The target is dTDP-4-dehydrorhamnose 3,5-epimerase from Methanosarcina siciliae, and the binder is a 93-residue minibinder.

Target sequence: MEVLRCDDEIFDKFGQVYLTTACPGVVKGWHYHKIQTDNFTCIRSMMKVVLYDSRENSTAYGNIMKLFVGEKNPLIMSVPPLVYHGFKGIGTGTEYFLSVPTEPYNYSEPDKYRLSPDTDQISYDTDQIPYDTDQIPYDWVLTPGLKHG

Starting binder, the first incumbent: MIEKEFERFLDTIDINSFLGDGMSIQRKVGDEKLTIKIRTEKEKGKTRVTIELIYRRGDKKIRISLSADIKDKKKIYEKAKKEMLEAIEKARR

Computed backbone of the complex, before any changes:
Amino acid sequence: MEVLRCDDEIFDKFGQVYLTTACPGVVKGWHYHKIQTDNFTCIRSMMKVVLYDSRENSTAYGNIMKLFVGEKNPLIMSVPPLVYHGFKGIGTGTEYFLSVPTEPYNYSEPDKYRLSPDTDQISYDTDQIPYDTDQIPYDWVLTPGLKHG
Amino acid sequence: MIEKEFERFLDTIDINSFLGDGMSIQRKVGDEKLTIKIRTEKEKGKTRVTIELIYRRGDKKIRISLSADIKDKKKIYEKAKKEMLEAIEKARR
């Protein structure tokens, strides 16, 4: 399956490619970046992608966008800096989130910022990047006992 | 049924919730691609929206760009969708 070409209308530049997996029902997010644009898709199973525009001067400030992406609806989307994003596995098997951002990951000074998907409590996460304290008005309906974040 | 896949793609987009500046979505079917881009501009309390649909197949490129007041966002999206689907059909002949 072809995901992204350098001559695609959405392509700007290549930074890296990475893959994240999640079990059914697991939420990964919220994330945003200050510099990179994310080009991402779901290449196995299905996921619900949710975007939140926190850009104060944006005409879409405060908007929530939802998309269902995966084998039954193959898309790639370009998400700019300062737009929060997350996904929830909604298929029956492991979801494969694939991202081709415009910047490589900077291990000494990461361009990755996070907000807990849990409105009532902080999810535990083995990722070394801490959560911000802000909240987004969207309820993921978290399944108890799963490792969200 | 390939011609129906782009119609289904465009039908699945909730245009009222579509984030504006800097966001795009691309659907690929075989050697054909369809991209949606939306841009908004604020001027003196009024918001204008531009919806751009871009179809590519090899050397062929079809670009439809419509603009209106934000109140008419869904109306111009439906118009752009109809024009693009008709243009794709003609280009395949």

Every structure and every verdict below comes from computational prediction; nothing here has been measured at the bench.

## Candidate 1: Ser17→Asp / Leu19→Glu

This pair of loop substitutions is predicted to be severely harmful, so the incumbent stays. Binder Leu19 packs on target Leu51, Asp53, Asn63, Met65 and Val83. Glu19 keeps only a hydrogen bond to Asn63. Residue 17 grazes Ile64 and Met65 before and after. The likely problem is a charged side chain replacing a greasy one on a largely hydrophobic patch, though Ser17→Asp is not tested separately.

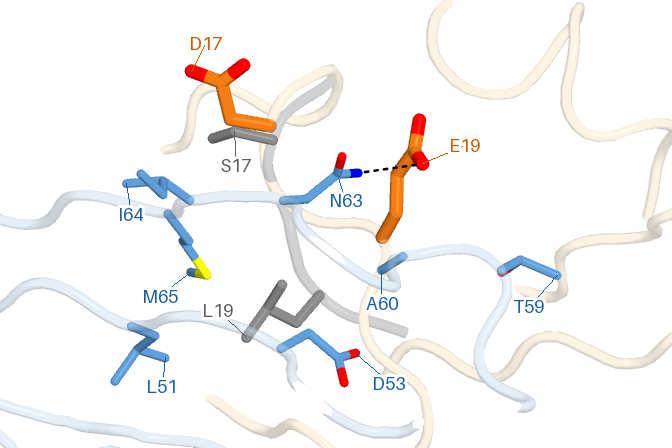
Ser17→Asp / Leu19→Glu, with the old side chains in gray, the new ones in orange and target residues, including Leu51, Asp53, Asn63 and Met65, in blue. Dashes in these pictures mark polar contacts in a single prediction; only those that persist from model to model count as bonds in the text.

## Candidate 2: Leu19→Glu / Gln26→Ile

Again the prediction is severely harmful, and the incumbent is kept. Glu19 hydrogen-bonds to target Asn63 and packs on Ala60, but loses the rest of leucine's contacts. On the binder's first strand, Gln26 hydrogen-bonds to Asp8 and packs on Ile76. Ile26 gives up both contacts for packing on Ile10, while its backbone pairing with Ile76 survives. Ile26 cannot replace glutamine's polar link to Asp8, which may add to the cost of Glu19; the pair does not separate the two.

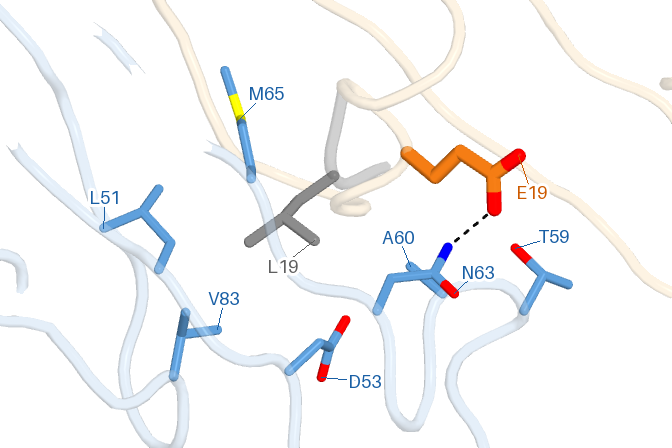
Leu19→Glu beside target residues Leu51, Asp53, Ala60, Asn63, Met65 and Val83.

## Candidate 3: Phe9→Leu / Gly20→Met

These substitutions are together predicted to be harmless: no real change, and the incumbent is not replaced. Phe9, on the binder's first helix, packs on target Leu75, which Leu9 only grazes. In the loop, Gly20 has little more than a brush with Ala60, whereas Met20 packs on Leu51, Tyr52 and Asp53. The weaker contact at 9 and the new ones at 20 may offset each other, but the pair cannot show that.

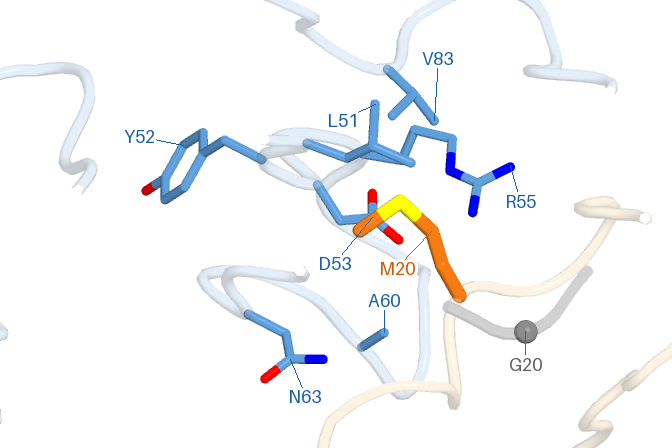
Gly20→Met near target residues Leu51, Tyr52, Asp53 and Ala60.

## Candidate 4: Leu19→Arg / Thr47→Ala

The forecast is severely harmful, and the incumbent holds. Arg19 touches target Ala60 and Asn63 but abandons Leu51, Asp53, Met65 and Val83. On the third strand, Thr47 packs on Thr59; Ala47 has no lasting contact with the target. With a positive charge at 19 faring as badly as a negative one, the loss of hydrophobic packing looks a likelier cause than the sign of the charge. Thr47→Ala may contribute too.

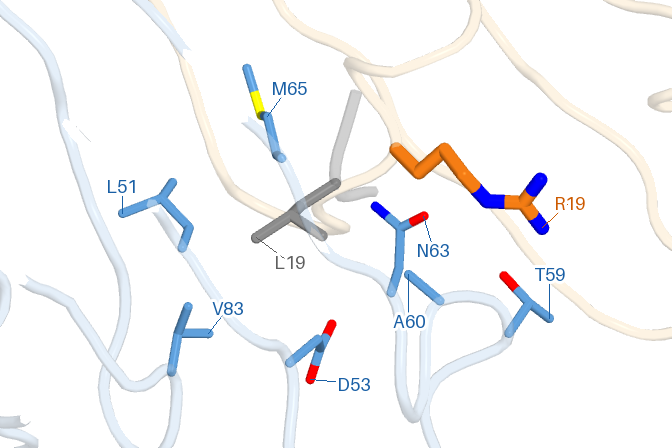
Leu19→Arg beside target residues Leu51, Asp53, Ala60, Asn63, Met65 and Val83.

## Candidate 5: Gly22→Glu / Gln26→Asn

This candidate is predicted to be plainly harmful, less drastically than the last, and is not carried forward. Glu22, in the loop, packs on target Pro80, which Gly22 barely meets. Asn26 keeps the backbone pairing and packing with Ile76 and adds Ile10, but loses glutamine's hydrogen bond to Asp8. Asparagine has the same amide group on a shorter side chain, so reach may be the difficulty. The effect of Glu22 remains unseparated.

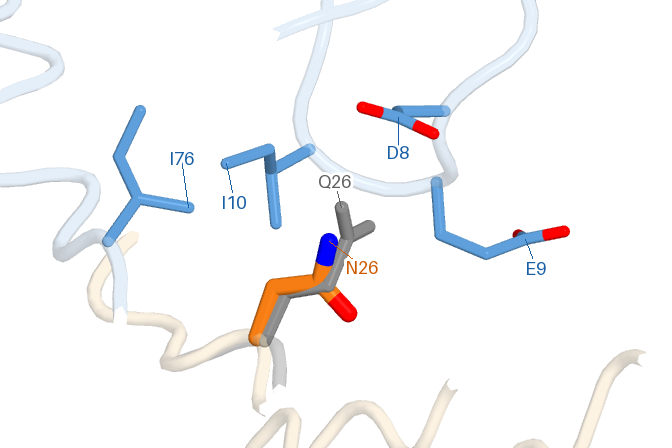
Gln26→Asn near target residues Asp8, Glu9, Ile10 and Ile76.

## Candidate 6: Phe9→Lys / Lys28→Ala

Severely harmful is the prediction here, leaving the incumbent in place. Phe9 packs on target Leu75; Lys9 leaves it and merely skims Asn73. On the first strand, Lys28 forms a salt bridge with Glu2, and Ala28 makes no steady contact at all. A charged lysine is a poor match for Leu75, and alanine cannot replace the lost charge pairing. Either loss could matter, and the pair does not apportion them.

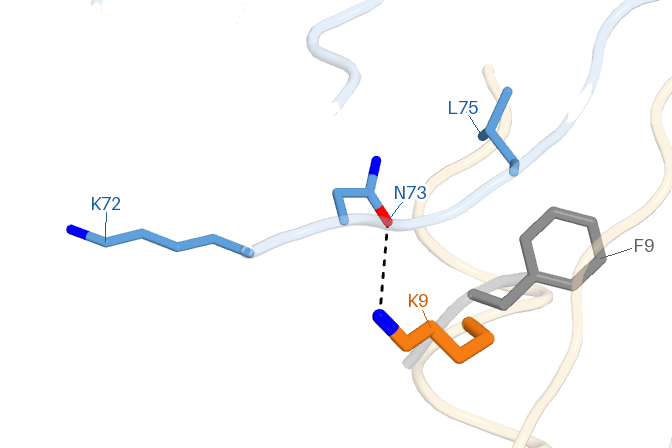
Phe9→Lys beside target residues Lys72, Asn73 and Leu75.

## Candidate 7: Arg27→Tyr / Ile54→Val

Both substitutions fall on binder strands, and together they are predicted to be harmless, with the incumbent unchanged. Arg27 packs on target Pro74 and Leu75; Tyr27 keeps Pro74 but not Leu75. Val54, like Ile54, packs on Glu9. Tyrosine's aromatic ring probably suits the proline well enough to stand in for arginine, while Ile54→Val is a small change between similar hydrophobic side chains.

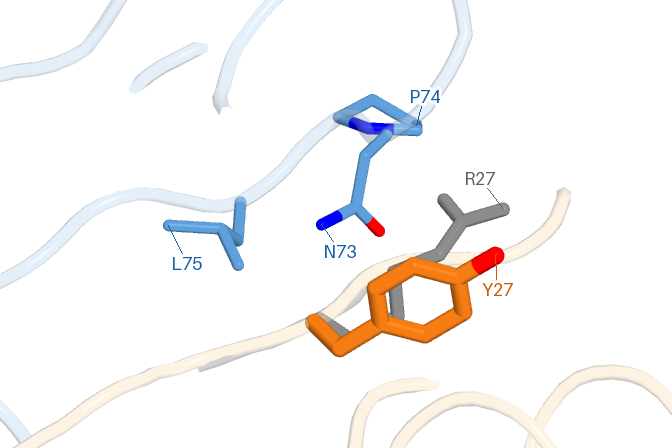
Arg27→Tyr near target residues Asn73, Pro74 and Leu75.

## Candidate 8: Lys28→Tyr / Lys42→Arg

The prediction is plainly helpful, and this candidate becomes the incumbent with both substitutions carried forward. Lys28 has one salt bridge, to target Glu2. Tyr28 gives that up, packs on Met1, Val3, Pro74, Leu75 and Ile76, and hydrogen-bonds to Thr41. Lys42, on the second strand, has no steady contact; Arg42 packs on Thr59 and hydrogen-bonds to the backbone of Asn57 and Ser58. A large aromatic side chain probably suits this greasy surface better than lysine, but Arg42 may share the credit.

Nearby, binder Arg56 trades its salt bridge with Glu9 for one with Asp7, and Lys37 picks up Glu9.

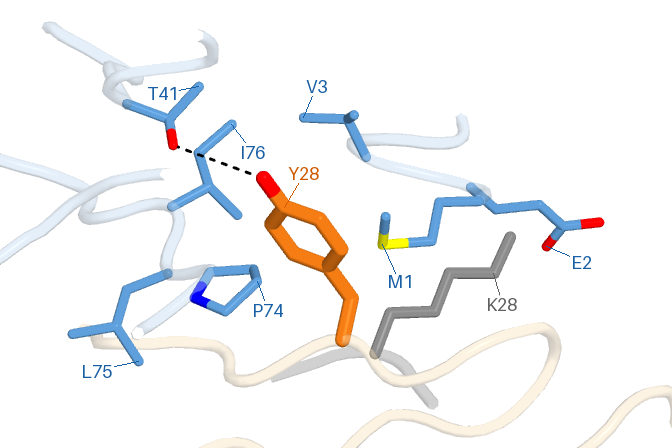
Lys28→Tyr among target residues Met1, Glu2, Val3, Thr41, Pro74, Leu75 and Ile76.

## Candidate 9: Gly20→Asp / Gly30→Lys

Built on the new incumbent, this pair of loop substitutions is also predicted to be plainly helpful. It takes over as the incumbent, and both changes are kept. Gly20 only brushes target Arg55. Asp20 hydrogen-bonds to Arg55 through its own backbone and also hydrogen-bonds to Thr59. Gly30 sits loosely by Met1 and Glu2, while Lys30 gains a backbone-to-backbone hydrogen bond with Glu2. Aspartate's polar side chain plausibly suits Thr59, but the two substitutions are never scored apart.

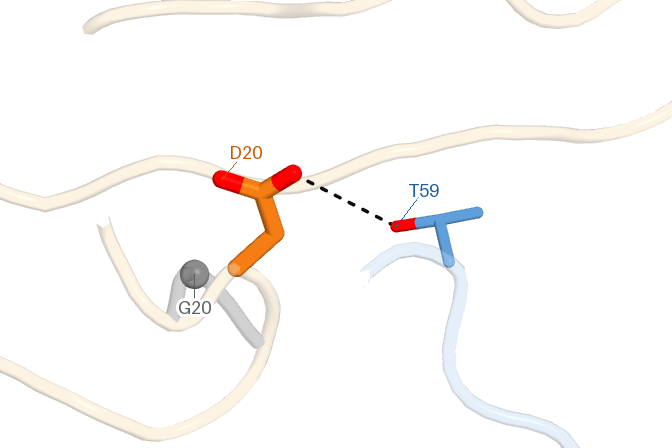
Gly20→Asp beside target residue Thr59.

## Candidate 10: Phe18→Tyr / Leu19→Met

Predicted to be harmless, this loop pair leaves the incumbent where it is. Tyr18 packs on target Met65 just as Phe18 does. Met19 keeps leucine's contacts with Leu51, Asp53, Asn63 and Met65, and adds Tyr52, Ile64 and Val83. Methionine is also uncharged and hydrophobic, which probably explains why it is tolerated where glutamate and arginine appear in failing pairs. The extra contacts bring no predicted gain.

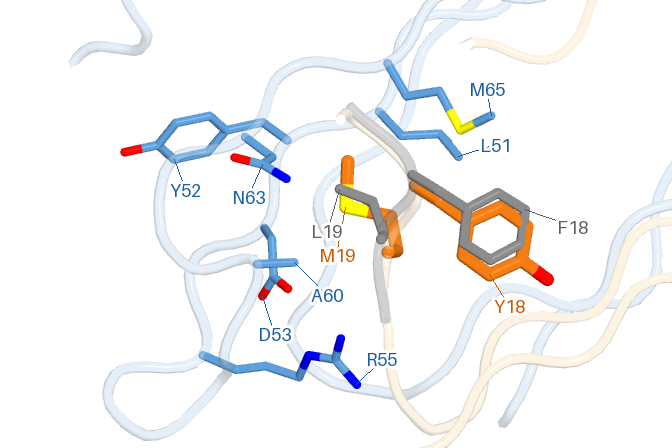
Phe18→Tyr / Leu19→Met near target residues Leu51, Tyr52, Asp53, Asn63 and Met65.

## Candidate 11: Phe9→Tyr / Thr47→Ile

The verdict is plainly harmful, as predicted, and the incumbent survives. Yet Tyr9 still packs on target Leu75, as Phe9 does, and Ile47 packs on Thr59, which Thr47 barely reaches in this incumbent. The contacts do not explain the result, and nothing shows which substitution is responsible.

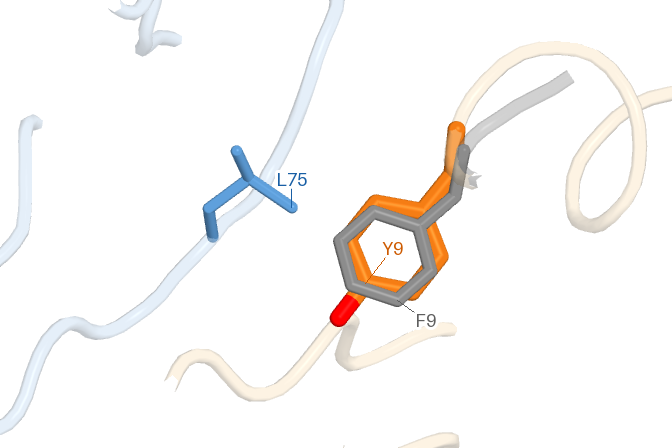
Phe9→Tyr beside target residue Leu75.

## Candidate 12: Asp21→His / Gln26→Val

This one is predicted to be severely harmful and is dropped. In the loop, His21 retains the hydrogen bond that residue 21's backbone makes to target Arg55. Val26 keeps its backbone pairing with Ile76 and its packing on Ile10, but loses the side-chain packing on Ile76 and the hydrogen bond to Asp8. A hydrophobic valine cannot supply that polar contact, a plausible part of the cost, although Asp21→His is not cleared of blame.

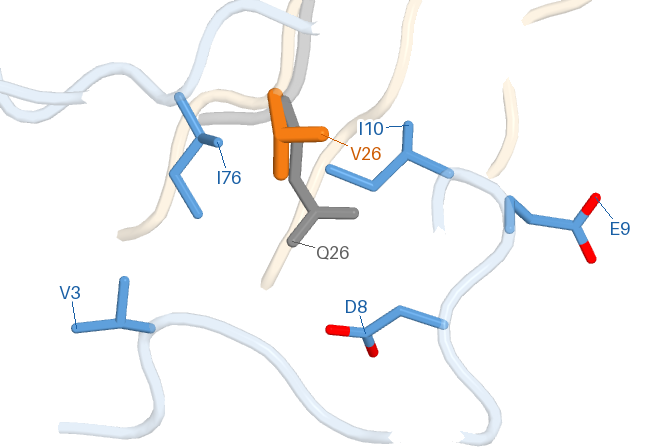
Gln26→Val near target residues Val3, Asp8, Glu9, Ile10 and Ile76.

## Candidate 13: Met23→Leu / Lys33→Gly

Another severely harmful prediction; the incumbent remains. Leu23, in the loop, still packs on target Leu51 and Met65 and adds Val79. On the second strand, Lys33 forms salt bridges with Glu2 and Asp8, despite sitting close to the like-charged Arg5. Gly33 has no steady contact. Losing a positive charge between two acids is the more visible damage, but Met23→Leu is not tested alone.

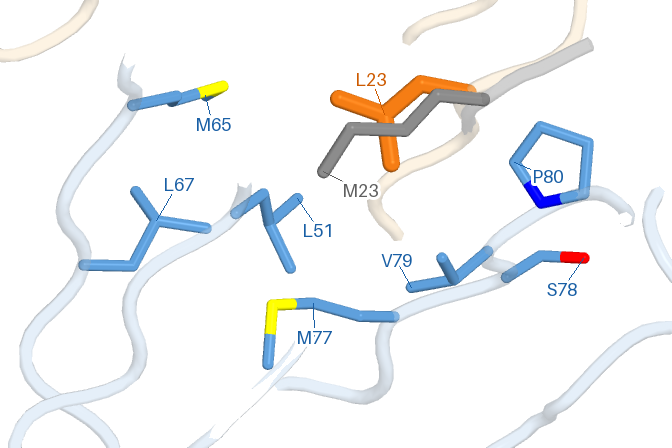
Met23→Leu beside target residues Leu51, Met65, Val79 and Pro80.

## Candidate 14: Arg27→Met / Lys33→Arg

Here the substitutions are predicted to be harmless, and the incumbent does not change. Met27 still packs on target Pro74 and Leu75 but loses arginine's hydrogen bond to the backbone of Pro74. Arg33 preserves the salt bridges with Glu2 and Asp8 and adds a hydrogen bond to the backbone of Glu2. Keeping the positive charge at 33 probably helps this pair hold level.

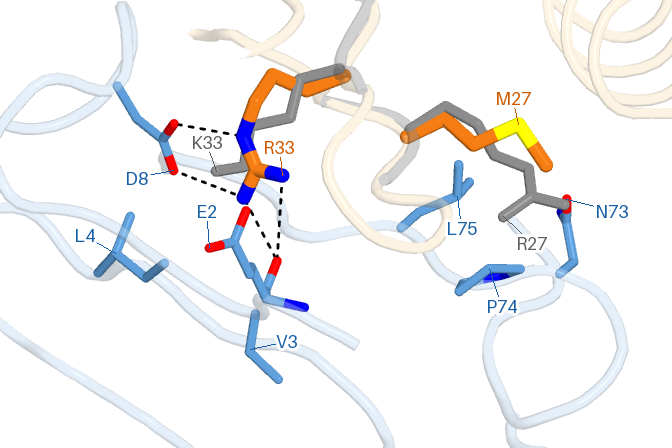
Arg27→Met / Lys33→Arg near target residues Glu2, Asp8, Asn73, Pro74 and Leu75.

## Candidate 15: Gln26→Leu / Ile54→Pro

The pair is predicted to be severely harmful, and the incumbent stands. Gln26 hydrogen-bonds to target Asp8 and packs on Ile10 and Ile76; Ile54, on the third strand, packs on Glu9. For the new side chains, the model settles on no reliable placement, so there are no contacts with which to explain the failure or divide it between the two.

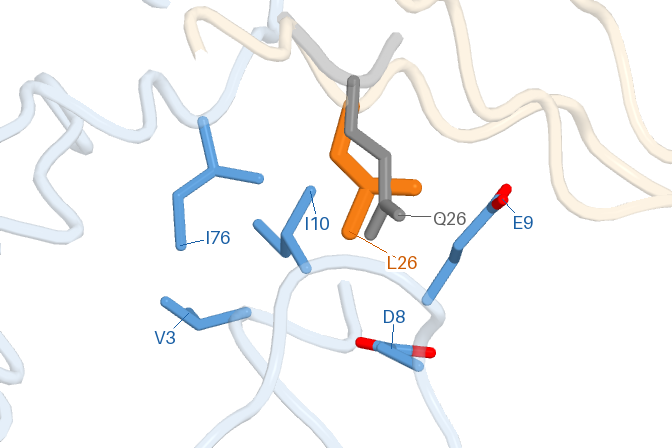
Gln26→Leu beside target residues Val3, Asp8, Glu9, Ile10 and Ile76.

## The best design

The final incumbent is candidate 9, carrying Gly20→Asp, Lys28→Tyr, Gly30→Lys and Lys42→Arg. It is predicted to be far better than the starting binder.

Final binder: MIEKEFERFLDTIDINSFLDDGMSIQRYVKDEKLTIKIRTEREKGKTRVTIELIYRRGDKKIRISLSADIKDKKKIYEKAKKEMLEAIEKARR

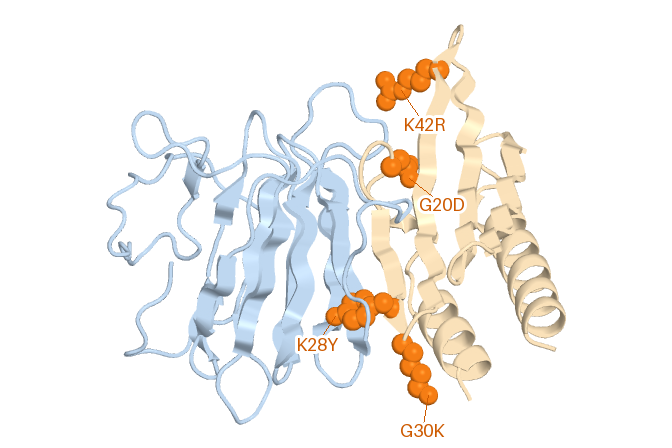
The whole final complex, with the target in pale blue, the binder in pale orange and the side chains that differ from the start shown as orange spheres.

## What this target wants from a binder

The predictions favor an uncharged, hydrophobic side chain at binder position 19, facing target Leu51, Asn63 and Met65. Leucine and methionine hold up there, while every pair with glutamate or arginine fails badly. Position 9, against Leu75, also seems to want a hydrophobic residue: leucine passes in company, whereas lysine and even tyrosine appear in losing pairs.

Position 26 favors glutamine, which reaches Asp8 while its backbone pairs with Ile76. Asparagine, isoleucine, valine and leucine all sit in losing pairs, though never alone. Position 28 favors a broad aromatic over Val3, Pro74, Leu75 and Ile76, with the credit shared with Arg42. Position 27 is forgiving: arginine, tyrosine and methionine all keep contact with Pro74.

Around the target's acidic Glu2, Asp7, Asp8 and Glu9, the predictions favor positive side chains, as at positions 33, 37 and 56. Arginine can replace lysine at 33; glycine there belongs to a failing pair. Near Thr59, aspartate at 20 and arginine at 42 both come with improvements.

What to avoid, then, is charge at position 19, loss of the polar reach to Asp8, and loss of positive charge facing the acids. More contacts alone are no guarantee of stronger predicted binding.